# Interface variants of a minibinder against a Bacteroidales HEAT repeat protein

The starting design is a 65-residue minibinder that lays its second helix across a mostly helical surface of a HEAT repeat domain-containing protein from Bacteroidales. All structures and outcomes here are computed, and none rests on a binding measurement.

Target sequence: MEKIDEFRNTLAMPLSKLSIDKLVQEICLHPEYLKDMYQLISDDKIVVSWRAIWACEKVSEQHPGWFVPLQDDIIRRLLTCWHDGSKRLFLSILYNVPVSTPISIDLLNYCLDHMLAPQESIGVQALAIRMAYRLCKCEPELLKELQLILENADTEYYSTGVKTTIRNILKKINK

Starting binder: MTDAERKAMLRTLIAQRKVRLNELTREIAELERLGDPALKPRLKRVVRAAMRVVIEILQLKYGLQ

Structure prediction before any mutation:
């Protein structure tokens, strides 16, 4: 049985029997398996796809450098993604990878479009705000405009979690 | 087009965007001074427009490298 099939079968298991941490540990010990897990992000079954992204996100916490060559593909997947859990996990992977110049304009625009979109989940909105800050921090003129956007956001539309994120980011900008 | 001509064109485009950015910045300051709640939607649109202009300037600057 090929490794990708072994991973697919494991990711399809009931949640009570699934250990993402064990899969992550195996990939960290055998880096060549990352490509098999990453390929499962494209699986036809959302439960497999979503859990593959989950495993990749956990790997990116320990080995963010392994995801540098994958950044553009992850951004492309984020831009076309409909599934809330997958969006949050893609953003988390991108957040773990060091930001460099030139920054991705597509990623910046995605974050700006979604960070204050009330139809998005709290998790997506909060990560989008944090990611927008990291990107804008690279250029002082971007940071000034981000500050104005956040200062002028309608607080009545947003959850406590999103409002706290805005407040924390504004404190960082003002330092 | 020579490299020098290309860079001169980019610097001209950047200067034009900076003029536009200054216009938007002045409008933001006036809307903030007025503080009229009915103008809040316009303030938000102008602030987002200013961000778009800053992004355009950044892209043009990347072309100078």
């Amino acid at each position: 049985m090929e490794k990708i099939d072994e991973f697919r079968n494991t990711l399809a298991m009931p949640l009570s029997k699934l250990s993402i941490d064990k899969l992550v540990q195996e990939i960290c010990l055998h880096p060549e398996y990352l490509k098999d897990m990453y390929q499962l992000i494209s699986d036809d079954k959302i439960v497999v796809s979503w859990r593959a992204i989950w495993a990749c996100e956990k790997v990116s916490e320990q080995h963010p450098g392994w995801f540098v060559p994958l950044q553009d593909d992850i951004i492309r997947r984020l831009l076309t993604c409909w599934h809330d859990g997958s969006k949050r996990l893609f953003l988390s992977i991108l957040y773990n990878v060091p930001v460099s110049t030139p920054i991705s304009i597509d990623l910046l625009n995605y974050c700006l479009d979604h960070m204050l979109a009330p139809q998005e989940s709290i998790g997506v909105q909060a990560l989008a705000i944090r990611m927008a800050y990291r990107l804008c921090k690279c250029e002082p003129e971007l940071l000034k405009e981000l500050q104005l956007i956040l200062e002028n956001a309608d607080t009545e539309y947003y959850s406590t979690g999103v409002k706290t994120t805005i407040r924390n980011i504004l404190k960082k900008i003002n330092k | 087009m020579t490299d020098a001509e290309r860079k001169a064109m980019l610097r001209t485009l950047i200067a034009q965007r900076k003029v536009r950015l200054n216009e938007l910045t002045r409008e933001i300051a006036e809307l903030e001074r007025l503080g009229d709640p009915a103008l809040k939607p316009r303030l938000k649109r102008v602030v987002r427009a200013a961000m778009r202009v800053v992004i355009e300037i950044l892209q043009l600057k990347y072309g100078l490298q």

Below, residues numbered above 100 belong to the target and the rest to the binder. The binder's Val47, Met51, Val54, Ile55 and Leu58 cover a hydrophobic target patch that includes Ile105, Leu108, Leu112, Leu142, Leu146 and Ile149. Around it, Lys44 and Arg48 form salt bridges with Asp154 and Asp113, respectively, and Tyr62 rests against Pro102. Each variant is compared with the reference, the best design so far.

## 1. V47L and R48M

Together, V47L and R48M are predicted to be beneficial. The longer Leu47 keeps target Leu148 and Ile149 and also reaches Asn152. Met48 gives up Leu112 and the Asp113 salt bridge to lie against Ile149. Better coverage around Ile149 may outweigh the lost charge pair, though neither edit is isolated. This variant becomes the reference.

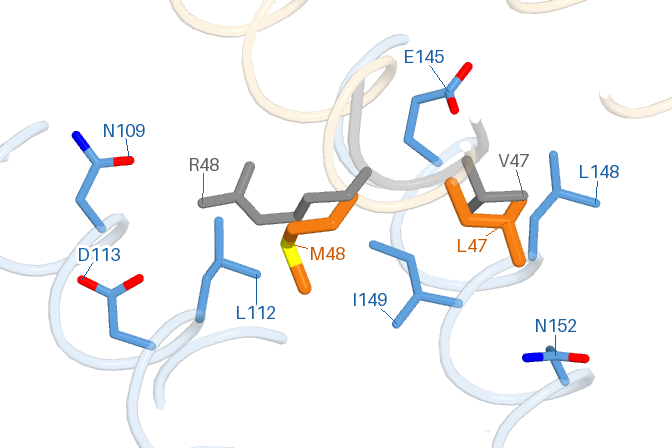
V47L and R48M near Asp113, Ile149 and Asn152, with old side chains gray, new ones orange and target residues blue. Only one of the repeated predictions is pictured each time, with dashes for its possible hydrogen bonds; only those that persist from model to model count as bonds in the text.

## 2. L47V and R52Y

L47V with R52Y is predicted to be neutral. Val47 withdraws from target Asn152, and Tyr52 replaces a salt bridge to Asp113 with a hydrogen bond. Contacts regained elsewhere, including the Lys44 bridge to Asp154, may compensate. The reference stays.

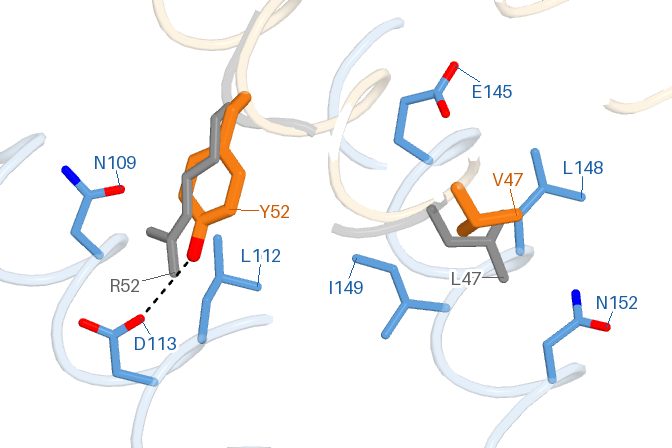
L47V and R52Y beside target Asp113, Leu148 and Asn152.

## 3. L47H and R52Q

With L47H and R52Q, the modelled interaction gets much weaker. His47 hydrogen-bonds to target Asn152 but leaves Ile149, while Gln52 loses the Asp113 salt bridge and only grazes the target. Giving up hydrophobic contact and charge pairing together may explain the drop.

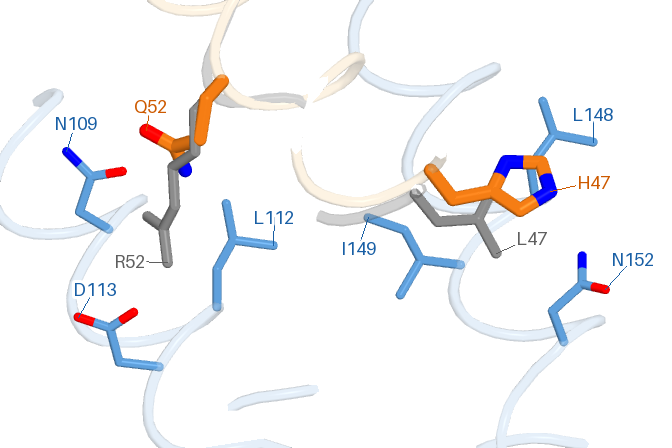
L47H and R52Q with target Asp113, Ile149 and Asn152.

## 4. L58V and Y62W

L58V and Y62W make the design more likely to bind, by the model. Val58 keeps target Glu139 and adds Leu142. Trp62 retains the tyrosine's Pro102 contact and Glu139 hydrogen bond, and its larger ring extends over Ile103 and Ile105. The pair plausibly fits this nonpolar end of the site better, and both edits are carried forward.

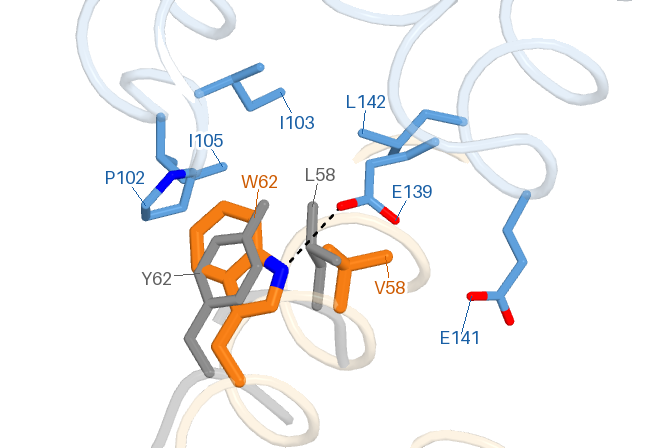
L58V and Y62W among target Pro102, Ile103, Ile105, Glu139 and Leu142.

## 5. L43I and Q59M

L43I plus Q59M leaves the modelled interaction about the same. Ile43 still meets target Asn152 and Met59 still meets Ile105, suggesting that these contacts tolerate some change in side chain. Neither edit is kept.

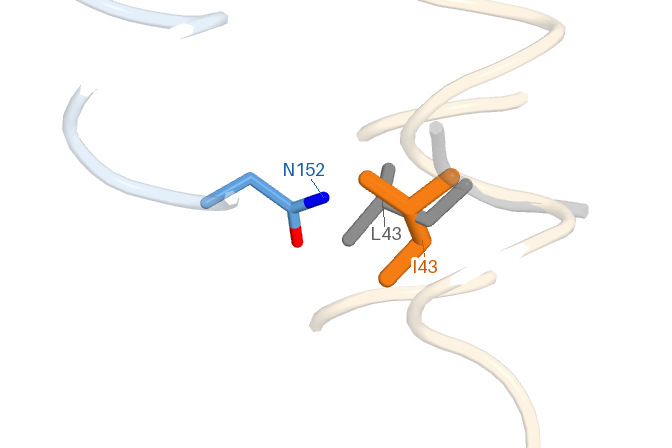
L43I next to target Asn152.

## 6. L47F and I55S

The combination of L47F and I55S is predicted to be strongly deleterious. Ile55 sits snugly against target Ile105, Leu108 and Leu142, whereas the small, polar serine only brushes them. Phe47 also loses Ile149. Both edits thin the hydrophobic contact, so either may contribute.

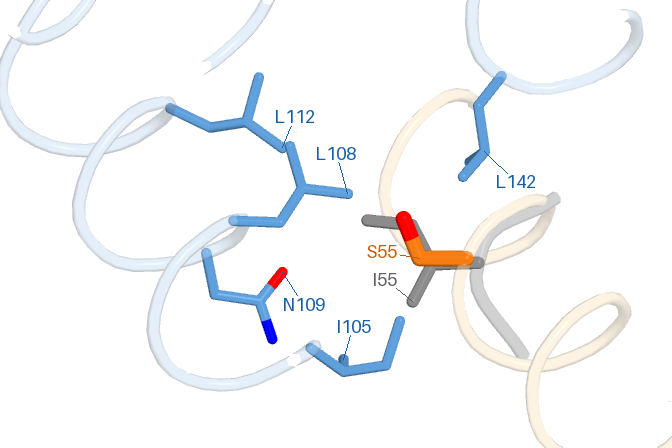
I55S facing target Ile105, Leu108 and Leu142.

## 7. R42E, M48R and K61Q

After R42E, M48R and K61Q, the modelled interaction gets weaker. Arg48 trades target Ile149 for Leu112, a hydrogen bond to Asn109 and a salt bridge to Asp113. Gln61 loses the bridge to Glu141, and position 42 has no lasting contact in either form. The lost bridge, or a new negative charge against an acidic site, may outweigh the gains.

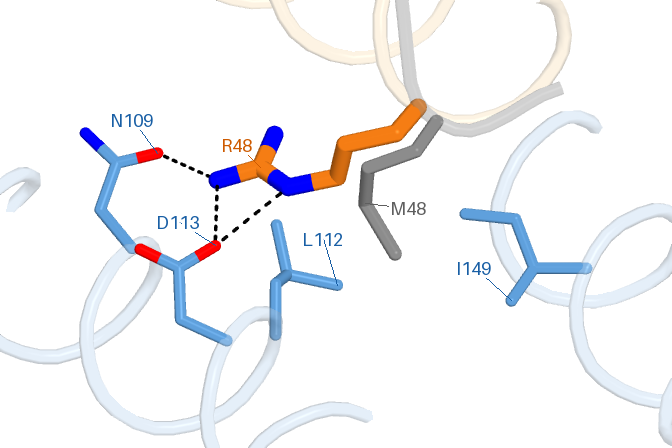
M48R near target Asn109, Leu112, Asp113 and Ile149.

## 8. M51N and I55F

The M51N and I55F variant is far less likely to bind, by the model. In the reference, Met51 lies among target Leu112, Glu145, Leu146 and Ile149, with Ile55 covering the adjacent patch. The variant cannot be placed reliably, so its contacts are unknown. Asparagine may be too short and polar here, and phenylalanine too bulky.

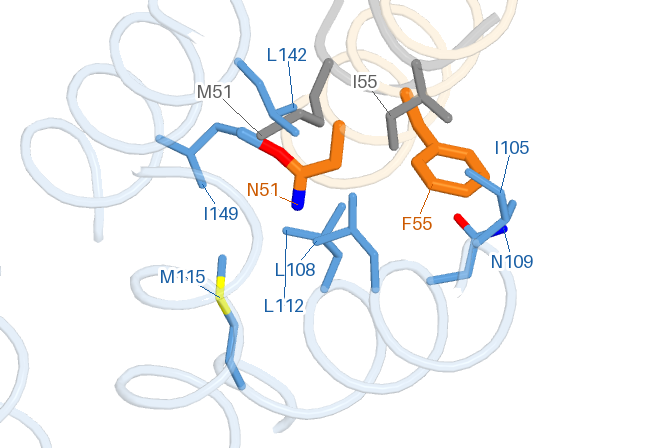
M51N and I55F with target Ile105, Leu108, Leu112 and Ile149.

## 9. L43E, L47E and V54R

Introducing L43E, L47E and V54R is predicted to be highly deleterious. Glu43 nearly loses target Asn152, while Glu47 hydrogen-bonds to it but leaves Ile149. Arg54 pairs with Glu145 at the expense of Glu141 and Leu142. The new polar bonds probably do not repay the cost of putting charges against nonpolar surface.

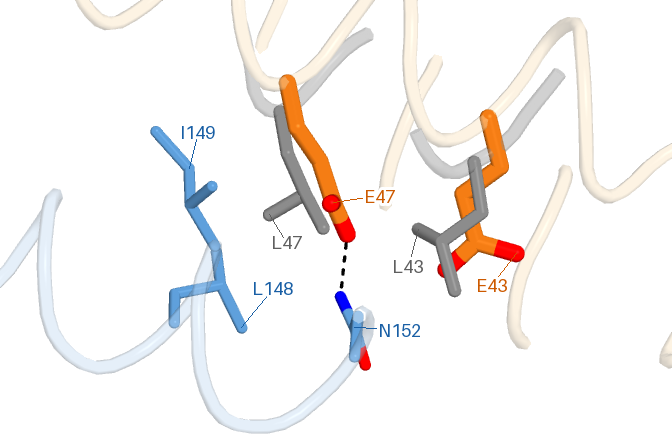
L43E and L47E beside target Leu148, Ile149 and Asn152.

## 10. K44R and A50L

The predicted effect of K44R and A50L is neutral. Arg44 exchanges a hydrogen bond to target Tyr158 for one to the Asn152 backbone, and Leu50 makes fuller contact with Glu145. Losses nearby, including that between Leu47 and Ile149, may cancel these gains. The reference is unchanged.

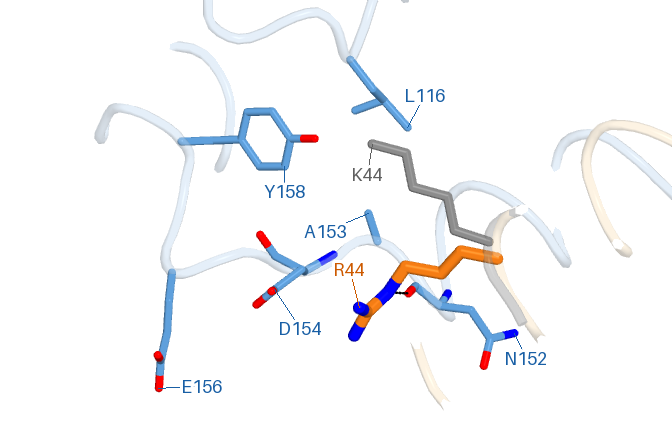
K44R near target Asn152, Asp154 and Tyr158.

## 11. M51K and V58A

M51K and V58A make the modelled interaction much weaker. No dependable bound arrangement emerges. Lysine would bring a charge into Met51's hydrophobic surroundings, and alanine would offer less surface to target Glu139 and Leu142, but both explanations are inferred from the reference.

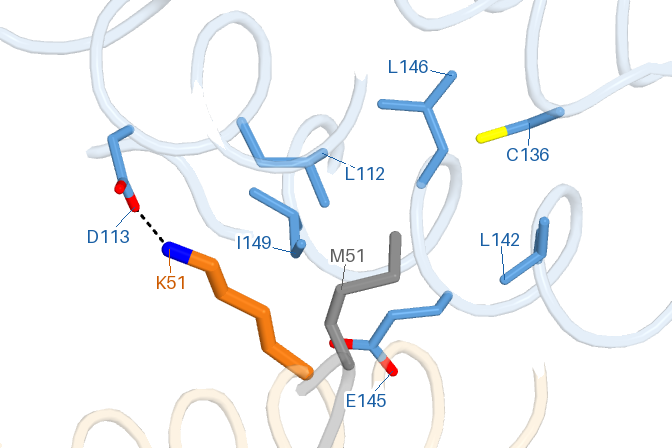
M51K with target Leu112, Glu145, Leu146 and Ile149.

## 12. L47D and V54A

L47D together with V54A is predicted to be neutral. Asp47 loses target Leu148 but keeps Ile149 and hydrogen-bonds to Asn152, while Ala54 retains only Glu141. New bonds from binder Glu32 to Asn152 and Lys40 to Asp154 may offset the reduced packing. A charge at 47 is thus tolerated in this pairing, although the variant is not adopted.

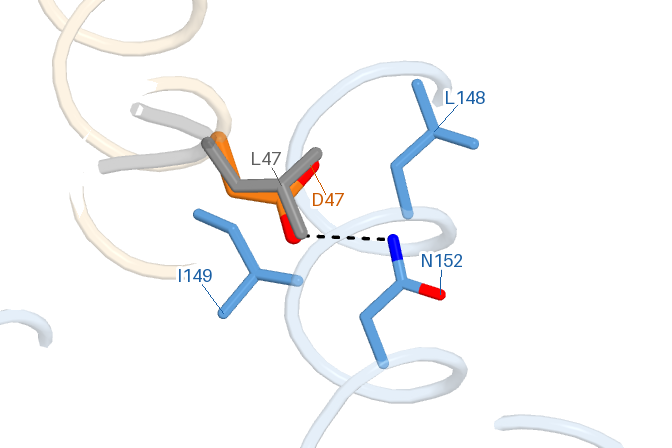
L47D beside target Leu148, Ile149 and Asn152.

## 13. K44N, V54K and K61A

With K44N, V54K and K61A, the design is less likely to bind, by the model. Asn44 hydrogen-bonds to target Asn152 instead of Tyr158. Lys54 leaves Glu141 and forms a salt bridge with Glu145, and Ala61 loses the Glu141 bridge. Variant 7 shares that last loss, which suggests, without isolating it, that Lys61 is useful.

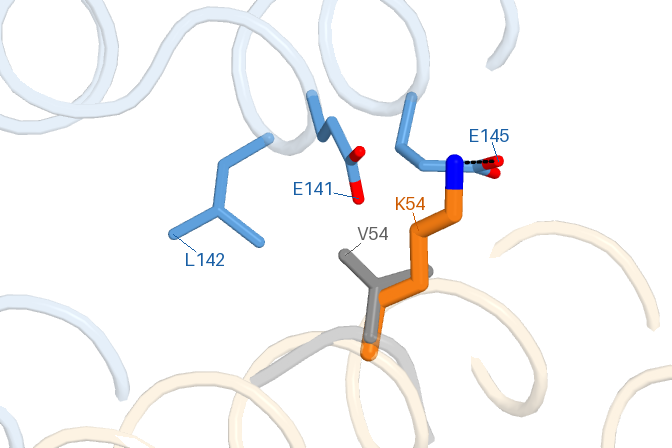
V54K near target Glu141, Leu142 and Glu145.

## 14. M48R, R52N and V54A

After M48R, R52N and V54A, the modelled interaction gets stronger. Arg48 leaves target Ile149 to engage Asn109, Leu112 and Asp113, taking over the salt bridge that position 52 gives up. Ala54 keeps only Glu141, and Glu32 on the binder's first helix reaches Asn152. Neither Arg48 in variant 7 nor Ala54 in variant 12 accompanies a gain, so context probably matters. This variant becomes the reference.

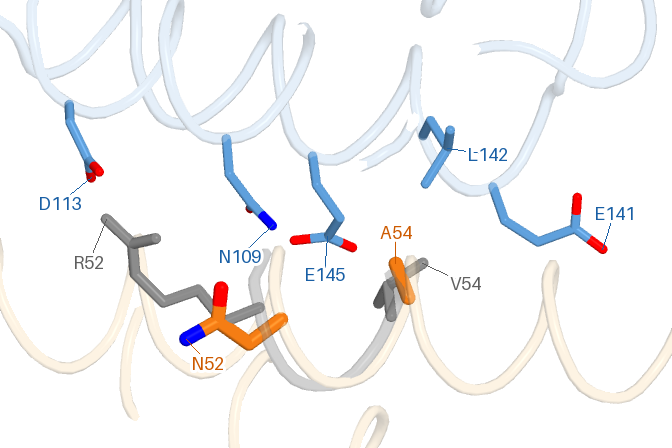
R52N and V54A with target Asn109, Asp113, Glu141 and Glu145.

## 15. E32Q and W62Y

E32Q and W62Y leave predicted binding essentially unchanged. Gln32 preserves the hydrogen bond to target Asn152, which needs no charge. Tyr62 gives up packing against Ile103 and Ile105 but hydrogen-bonds to the Ile103 backbone, perhaps an even trade. The reference stands.

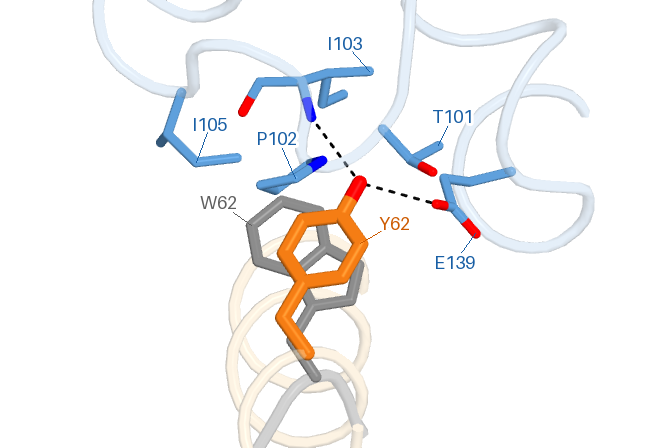
W62Y among target Pro102, Ile103, Ile105 and Glu139.

## 16. M51R and V58K

M51R with V58K is predicted to be strongly deleterious. The binder's placement becomes too uncertain to assign contacts. Long, charged side chains probably fit poorly where Met51 covers target Leu112 and Leu146 and Val58 covers Leu142, despite the glutamates nearby.

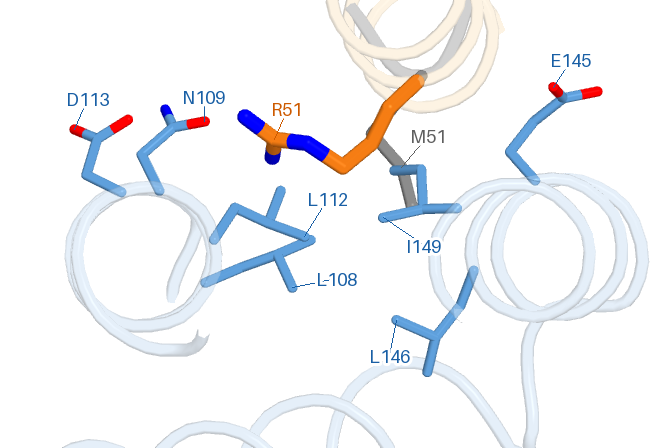
M51R, laid onto the earlier design's pose, near target Leu112, Glu145, Leu146 and Ile149.

## The resulting design and what the predictions favor

Variant 14 is the best overall and is far more likely to bind than the start, by the model, with a confidently predicted interface. It carries V47L, R52N, V54A, L58V and Y62W, with Arg48 restored.

Final binder: MTDAERKAMLRTLIAQRKVRLNELTREIAELERLGDPALKPRLKRVLRAAMNVAIEIVQLKWGLQ

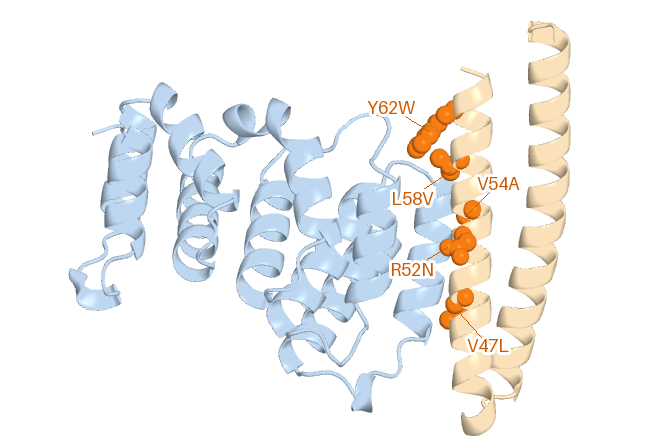
The final complex, with the target pale blue, the binder pale orange and side chains that differ from the start as orange spheres.

The predictions favor a nonpolar stripe on the binder's second helix, centred on Met51 and Ile55 and flanked by Leu47 and Val58. Position 47 accepts some variety, but the substitutions there that lose target Ile149 all occur in much poorer variants. Alanine suffices at 54, and either tryptophan or tyrosine suits 62, against the target's Pro102 loop.

Around the stripe, they favor positive partners for the target's acids: Arg48 for Asp113, Lys61 for Glu141 and Lys40 for Asp154. A hydrogen-bonding side chain at 32 suits Asn152. Although every edit is tested alongside others, the predictions argue against polar or charged residues at 51, serine or phenylalanine at 55, long basic side chains at 54 or 58, and removal of Lys61.